Target sequence: MLKDIVRDDKISEGGEYVDVDRFSISDPSQLSDVRSILVKRISQIIAYNNWSQKYAASLLKIDQPKVSQIKSFKTEGFSLERLLKFFILLGWKVDVRLTK

Starting binder sequence: SEAEESSEELIDAALDLMAALLDDDEKATKKARKEMLKAVAKFLKYNEPSEAKKLEKRAYKKAKKRGFDISEDAFYNLFNALVVIFMLEYERQQ

Predicted complex (target, then binder):
Amino acid sequence: MLKDIVRDDKISEGGEYVDVDRFSISDPSQLSDVRSILVKRISQIIAYNNWSQKYAASLLKIDQPKVSQIKSFKTEGFSLERLLKFFILLGWKVDVRLTK
Amino acid sequence: SEAEESSEELIDAALDLMAALLDDDEKATKKARKEMLKAVAKFLKYNEPSEAKKLEKRAYKKAKKRGFDISEDAFYNLFNALVVIFMLEYERQQ
């Protein structure tokens, strides 16, 4: 099964995010890799902005222990739908497509 | 019709899942995920996958009535992304 997931993020002066991050899923086992990539990206965003764990928790609408898990790159507690919620709350536009 | 009934069920399941996610309610999310997979399975029996995007404005109207704390654009983005990822999960389980 071949699937493409396209993530666009933007980081710029003035607090906007500018970035291009793309990956494709062609094998169901690759889904755990996608979650790991997304967790790492969220951790990088928190670090880049120098947010406290308390402030990051308020932005993501989660508690601080879950922020600590993200900073430790743990994926077991983070379904794809939760990770997409996080990016959307951070102001990212998420585009998920089914392609032939 | 079955197509319209399955569309309404998909909307309701998606709203329940979104509410649970926005509240960070793990127990509600676990329940809503199961219902979302059931709704997707039924929707795909009667509709093409692309028909789901046509539901976004109806879903948003319901979300506003339920008091969702999310912008219109963020709602469309999350709603459509969730529908697609659950269609992928349904296909994976087949």
């Amino acid at each position: 099964m071949l699937k493409d997931i396209v993530r666009d993020d933007k980081i710029s002066e003035g607090g906007e995010y500018v970035d291009v991050d793309r990956f494709s899923i062609s094998d169901p086992s690759q889904l755990s890799d996608v979650r790991s990539i997304l967790v790492k990206r969220i951790s990088q965003i928190i670090a880049y902005n120098n947010w406290s764990q308390k402030y990051a928790a308020s932005l993501l609408k989660i508690d601080q222990p879950k922020v600590s898990q993200i900073k430790s790159f743990k994926t077991e507690g983070f379904s794809l739908e939760r990770l997409l919620k996080f990016f959307i709350l951070l102001g990212w536009k998420v585009d998920v497509r089914l392609t032939k | 019709s079955e197509a319209e009934e399955s569309s309404e069920e998909l909307i309701d399941a998606a709203l329940d899942l979104m509410a649970a996610l926005l509240d960070d309610d793990e127990k509600a999310t676990k329940k809503a995920r199961k219902e979302m997979l059931k709704a997707v399975a039924k929707f795909l029996k009667y509709n093409e996958p692309s028909e789901a995007k046509k539901l976004e404005k109806r879903a948003y109207k319901k979300a506003k009535k339920r008091g969702f704390d999310i912008s219109e654009d963020a709602f469309y983005n999350l709603f459509n992304a969730l529908v697609v990822i659950f269609m992928l999960e349904y296909e994976r389980q087949q």

The target was a HigA2-like helix-turn-helix protein from Neorickettsia, possibly just one domain of it, and the binder was a helical 94-residue miniprotein. All structures and binding effects here came from computation, and none was measured.

The site combined a charged patch (target Lys66, Glu81, Arg82 and Lys85) with a hydrophobic stretch of helix and strand (target Leu80, Leu84, Ile88, Val94, Val96 and Leu98). The end of binder helix 1, the following loop and helix 2 faced the charges, while helix 4 lay along the hydrophobic stretch. Each round mutated the current lead, meaning the best design so far, and was judged against it.

Round 1 paired L21Y with I85V. Binder Leu21, in helix 1, had packed against target Glu81 and Arg82 and made a backbone hydrogen bond to Lys85. Binder Ile85, in helix 4, had touched target Leu80, Glu81 and Leu84. With both mutations in place, predicted binding fell sharply. No reliable bound structure emerged. Tyrosine may have crowded one spot while valine underfilled the other, but their effects could not be separated.

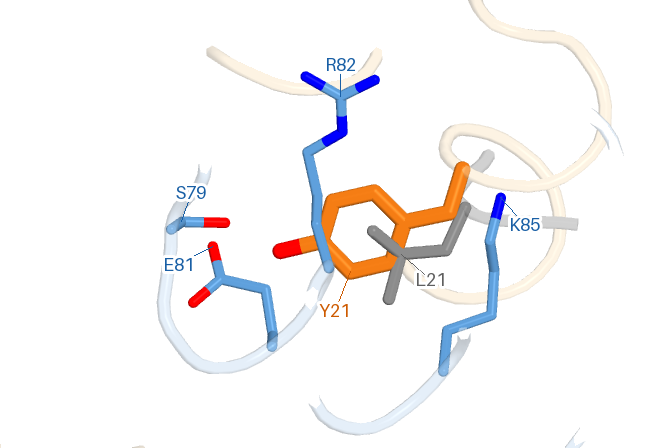
L21Y laid onto the earlier design's pose near target Glu81, Arg82 and Lys85, with the old side chain gray, the new one orange and target residues blue. In every panel, a dashed line is a polar contact in that particular model; the text follows the consensus of the predictions, so the two can differ.

Round 2 tried D24Y. In the loop after helix 1, binder Asp24 had rested on target Ile62 and formed salt bridges with Lys66 and Arg82. The predicted effect was a severe impairment. The variant could not be placed on the target with confidence, plausibly because a bulky neutral ring could not replace a carboxylate pairing with two positive charges.

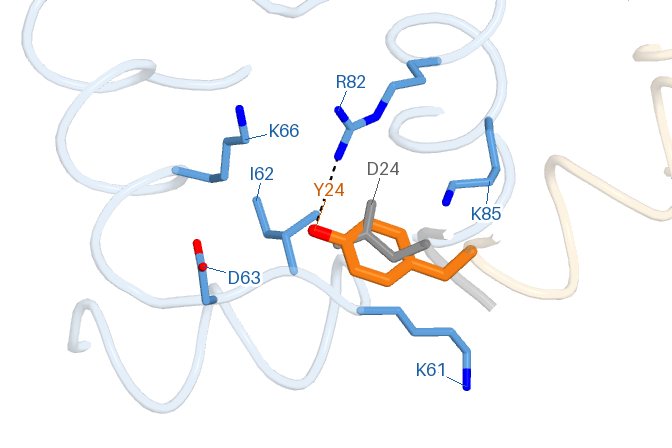
D24Y beside target Ile62, Lys66 and Arg82.

Round 3 combined E2K and L88I. Binder Glu2, in helix 1, had no steady target contact, and Leu88, in helix 4, had packed on target Leu98. Introducing the pair gave an improvement in predicted binding, and it became the current lead. Binder Ile88 kept the Leu98 contact, while Lys2 stayed off the interface. Elsewhere, binder Leu22 picked up target Lys61 and Leu89, binder Val84 lost target Leu98, and binder Asp24 came near the like-charged target Asp63. These shifts did not clearly explain the gain or assign it to either mutation.

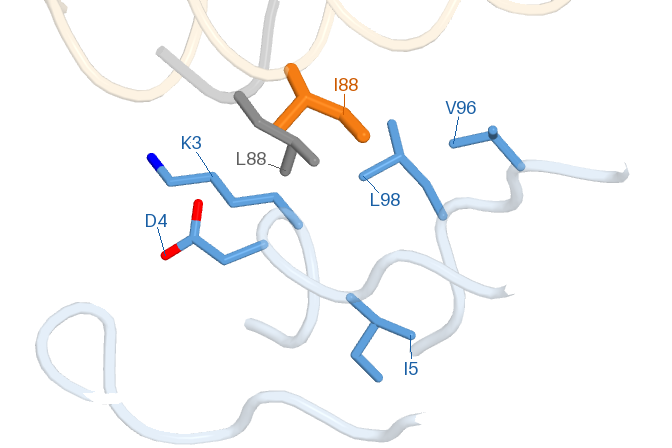
L88I near target Ile5, Val96 and Leu98.

Round 4 tested L21E with V84T. Binder Leu21 still lay against target Glu81 and Arg82, and Val84, in helix 4, touched target Val96. This variant's predicted affinity sank far below the current lead's, and its placement was uncertain. Both mutations made a hydrophobic contact more polar, and the new glutamate may also have been repelled by target Glu81.

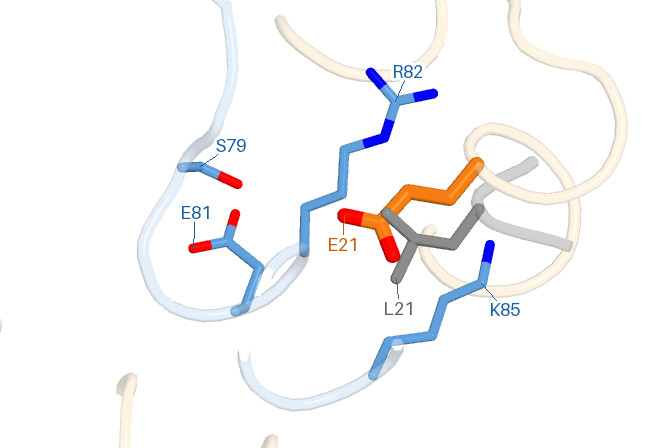
L21E among target Glu81, Arg82 and Lys85.

Round 5 looked at L21V and E91D, changing the same leucine along with a helix 4 glutamate that had no lasting target contact. The prediction was greatly reduced binding, with no dependable complex. I would suspect position 21, since tyrosine, glutamate and valine had all fared badly there, perhaps lacking leucine's combination of shape and hydrophobicity. Still, each came with a second mutation, and aspartate could have weakened helix 4.

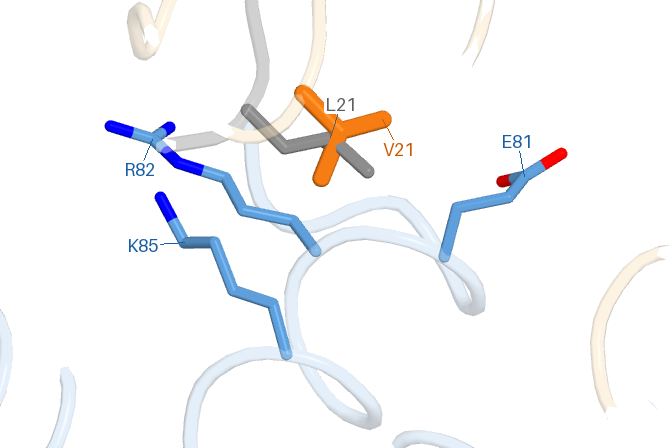
L21V next to target Glu81, Arg82 and Lys85.

Round 6 made A81Q in helix 4, where binder Ala81 had only grazed target Leu84 and Val96. With glutamine in place, predicted binding stayed level, so the lead was kept. Gln81 packed on target Leu84, Val94 and Asp95 and hydrogen-bonded to the Val96 backbone. Its neighbors gained contacts too, but binder Leu22 lost target Leu89 and binder Asp24 stopped packing on target Lys66. The cost of accommodating a larger polar side chain may have offset the additions.

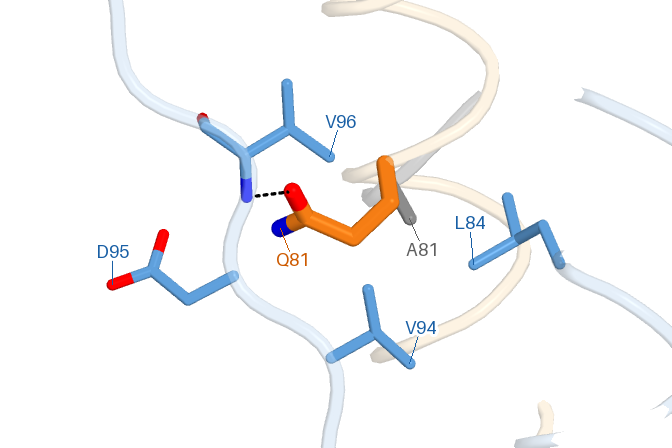
A81Q facing target Leu84, Val94, Asp95 and Val96.

Round 7 brought I88F, at a binder position whose isoleucine had touched only target Leu98. The computed result was an improvement, and the variant took over as lead. Phe88 kept Leu98 and reached target Lys3 and Ile25. Binder Val84 and Phe86 gained contacts, while Leu22 and Ile85 each gave one up. The broad ring probably covered nonpolar surface that the smaller side chain could not reach.

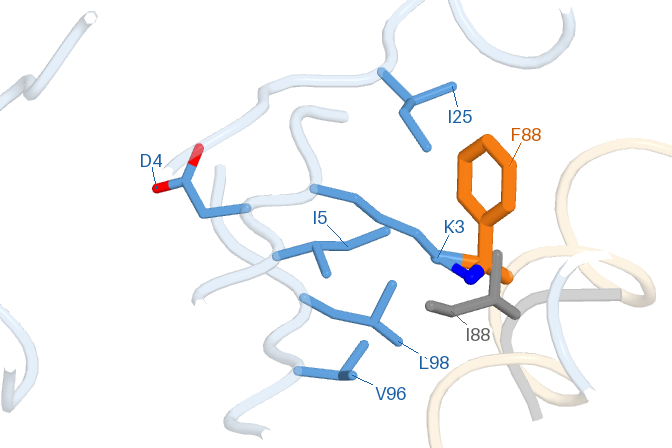
I88F near target Lys3, Ile25 and Leu98.

Round 8 was L22D, at the end of helix 1, where binder Leu22 had packed on target Lys85. Introducing aspartate brought a steep decline in predicted binding and left no trustworthy bound arrangement. An acid beside a lysine can look attractive, but lysine also has a long hydrocarbon stem. Leucine had probably been using that stem as a hydrophobic surface.

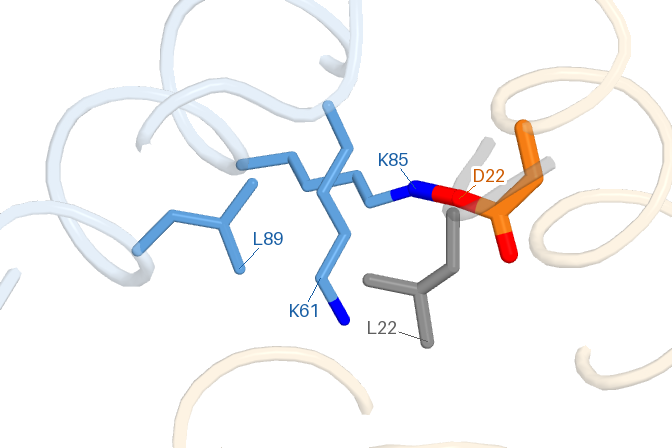
L22D beside target Lys61, Lys85 and Leu89.

Round 9 joined F88Y and R92K in helix 4. Binder Phe88 had contacted target Lys3, Ile25 and Leu98, while Arg92 had just brushed target Pro28. Predicted affinity stayed about level with the current lead, which was retained. Tyr88 packed on target Leu2 and Leu98, Lys92 on target Pro28, and binder Ile85 on target Glu81. Either ring seemed acceptable at position 88, although the two mutations could have compensated for each other.

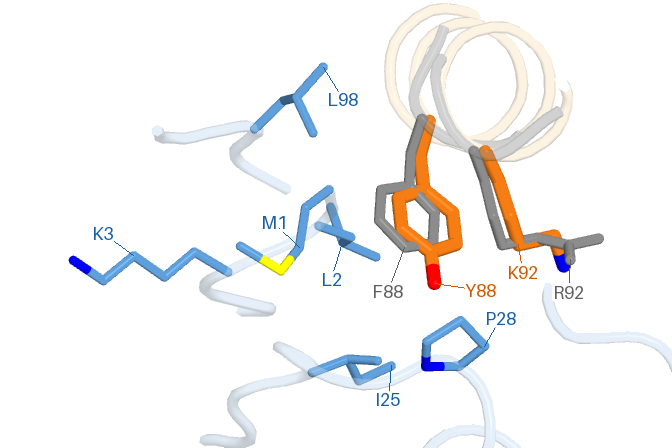
F88Y and R92K near target Leu2, Pro28 and Leu98.

Round 10 looked at D24Y together with R33K. In this lead, binder Asp24 touched target Ile62, sat near Asp63 and paired with Arg82. Binder Arg33, in helix 2, formed a salt bridge with target Glu81. The call was much weaker predicted binding, without a credible docked structure. D24Y alone had done comparable damage earlier, so this said little about lysine at position 33.

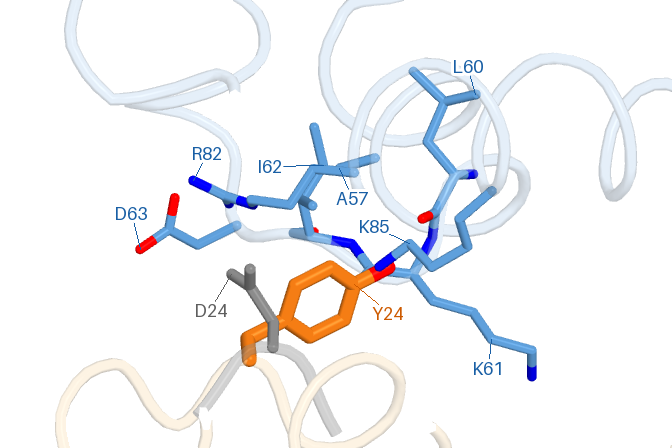
D24Y laid onto the earlier design's pose, near target Ile62, Asp63 and Arg82.

Round 11 tried D24P on the same loop aspartate, the partner of target Arg82. With proline in place, predicted binding dropped heavily, and the binder had no well-defined position. Proline could have distorted the loop, but the simpler inference was that it shared tyrosine's lack of negative charge.

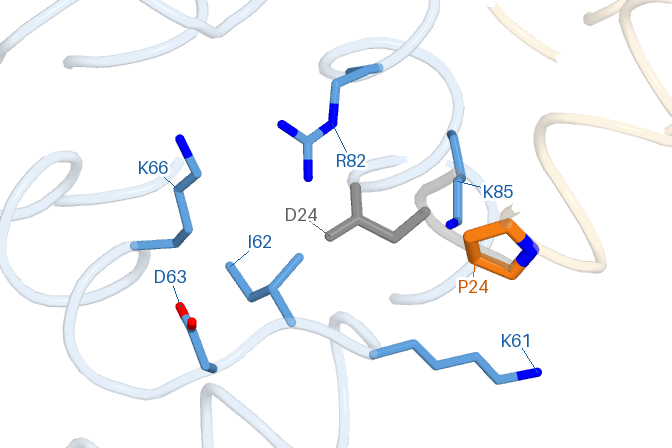
D24P near target Ile62, Lys66 and Arg82.

Round 12 made I85L, where binder Ile85 had packed on target Leu80 and Leu84. This was a probable improvement in binding, and it became the current lead. Leu85 touched target Leu80 and Glu81, while binder Phe88 lost target Ile25. The contacts alone did not explain the gain. Leucine branches farther from the backbone than isoleucine or valine and suits helices better, which may have helped it fit.

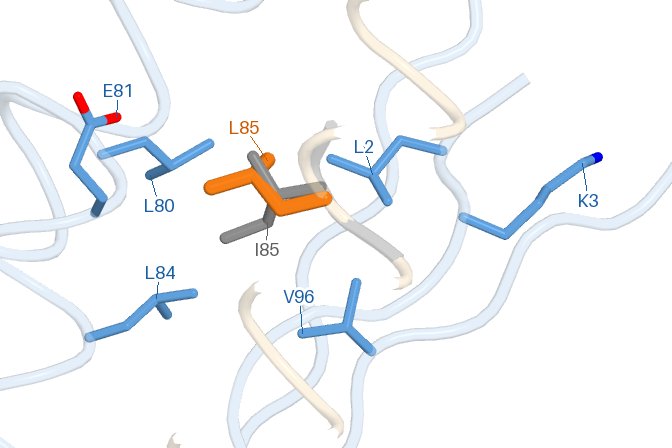
I85L among target Leu80, Glu81 and Leu84.

Round 13 returned to A81Q in a lead now carrying Leu85 and Phe88. Binder Ala81 had been in faint contact with target Leu84, Val94 and Val96. Introducing glutamine gave a decline in predicted binding. It packed on all three plus Asp95 and again hydrogen-bonded to the Val96 backbone. Other helix 4 residues gained contacts, but binder Val84 lost target Arg97. The revised helix may have left less room for glutamine than in round 6. In neither setting did extra contacts bring a benefit.

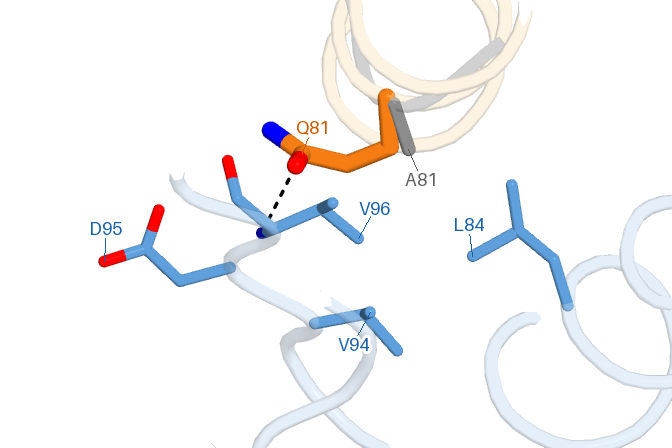
A81Q against target Leu84, Val94, Asp95 and Val96.

Round 14 tested T29S in helix 2, where binder Thr29 had no regular contact with the target. The variant's affinity was predicted to stay about level, and the lead stood. Serine made no steady contact either, and binder Asn77 lost target Lys93. A mild swap away from the interface evidently mattered little.

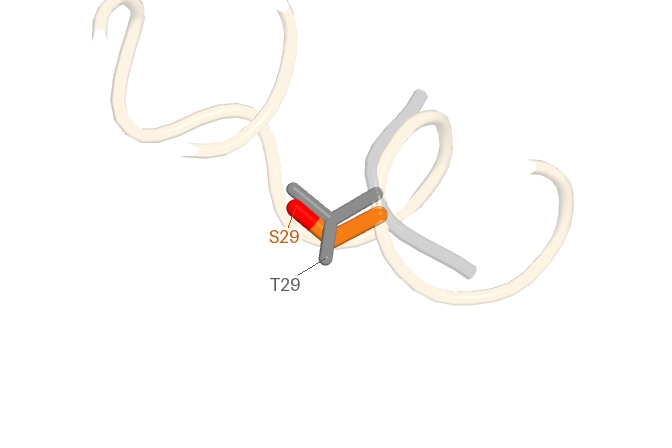
T29S, with no target residue close enough to be drawn.

Round 15 looked at D24N. Binder Asp24 had packed on target Ile62 and Lys66 and bridged to Lys66 and Arg82, with Asp63 nearby. The prediction was a large reduction in binding. Asn24 hydrogen-bonded to target Lys85 and the Lys61 backbone, but both salt bridges vanished, and binder Leu22 lost target Lys61. Asparagine is nearly aspartate's size, so this was the best evidence that charge mattered here, consistent with tyrosine and proline.

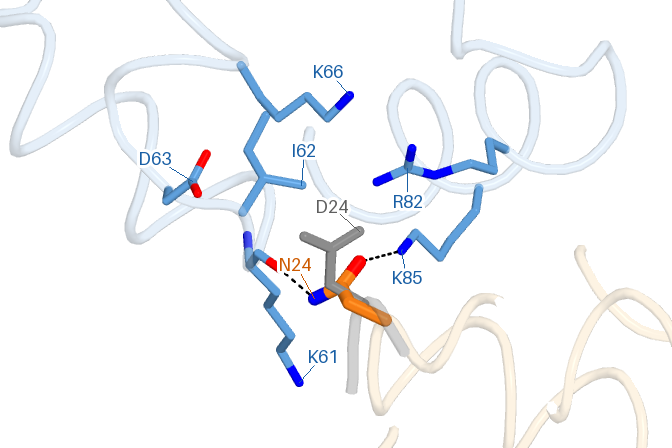
D24N near target Lys61, Lys66, Arg82 and Lys85.

Round 16 combined T29S, away from the interface, with A81Q, at the alanine that skimmed target Leu84, Val94 and Val96. With both in place, predicted binding fell. Ser29 made no steady contact, Gln81 repeated its round 13 contacts, and binder Val84 again lost target Arg97. The single mutants pointed to glutamine as the cause.

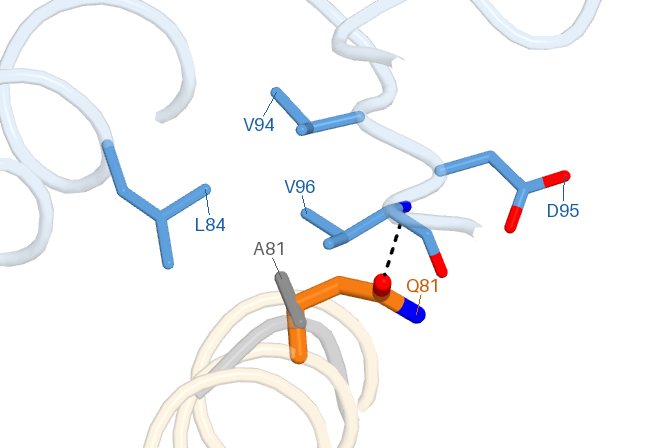
A81Q alongside target Leu84, Val94, Asp95 and Val96.

Round 17 paired E26S with V84E. Binder Glu26, in helix 2, had formed salt bridges with target Lys66 and Arg82, and binder Val84 had packed on target Val96, Arg97 and Leu98. The pair was a probable impairment to binding. Ser26 had no steady contact, and Glu84 kept only Val96, making no salt bridge to Arg97. Lost charge pairing, lost packing or both could have been responsible.

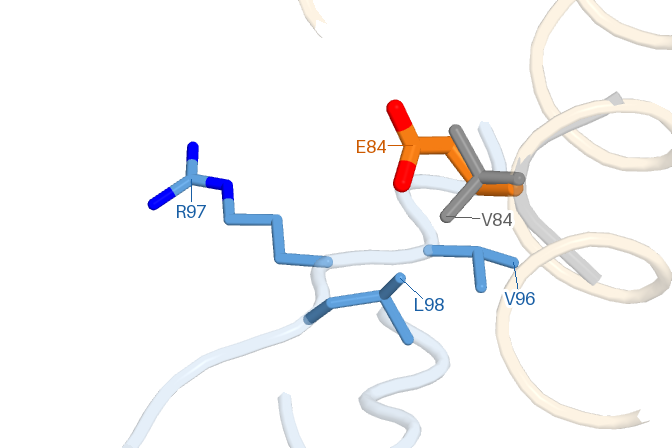
V84E next to target Val96, Arg97 and Leu98.

Round 18 tried R33N with A81M. Binder Arg33 had paired with target Glu81, and binder Ala81 had lightly touched target Leu84, Val94 and Val96. Introducing both caused a major decline in predicted binding, with no convincing complex. Asparagine could not keep the salt bridge, and methionine may have crowded helix 4, but neither was tested alone.

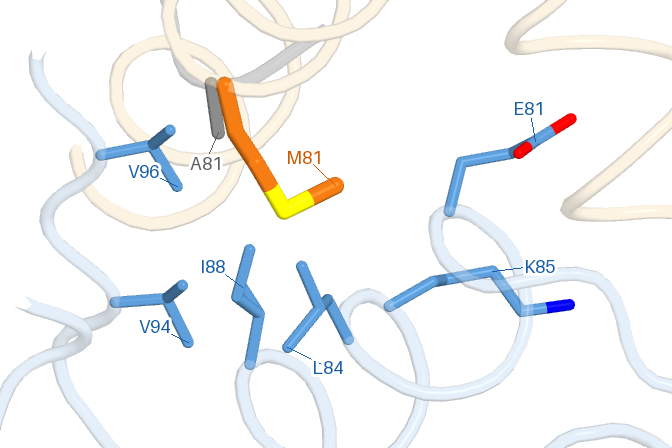
A81M near target Leu84, Ile88, Val94 and Val96.

The best design overall came from round 12 and carried E2K, I85L and L88F, the last reached by way of isoleucine. It was predicted to bind far better than the start, with a confidently modelled interface.

Final binder sequence: SKAEESSEELIDAALDLMAALLDDDEKATKKARKEMLKAVAKFLKYNEPSEAKKLEKRAYKKAKKRGFDISEDAFYNLFNALVVLFMFEYERQQ

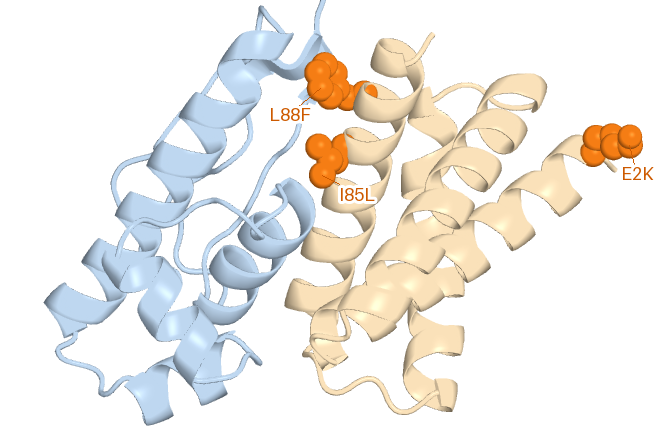
The final complex, with the target pale blue, the binder pale orange and side chains that differ from the start shown as orange spheres.

At the charged patch, the predictions favored aspartate at binder position 24, facing target Lys66 and Arg82, and penalized every neutral replacement tried. Binder Glu26 shared those partners and binder Arg33 paired with target Glu81, so both looked worth keeping, though neither was changed alone. The predictions also favored leucine at binder 22 against target Lys85 and, less certainly, at 21 against target Glu81 and Arg82.

Along binder helix 4, they favored leucine at 85 against target Leu80 and Glu81, an aromatic ring at 88 against target Leu2 and Leu98, and a small alanine at 81. Valine at 84 looked worth retaining against the target strand, as did binder Asn77, which was never mutated and hydrogen-bonded to the target Val94 backbone. The changes to avoid, on these predictions, were removing the charge at 24, putting acids in place of hydrophobic contacts, and enlarging position 81 just to add contacts.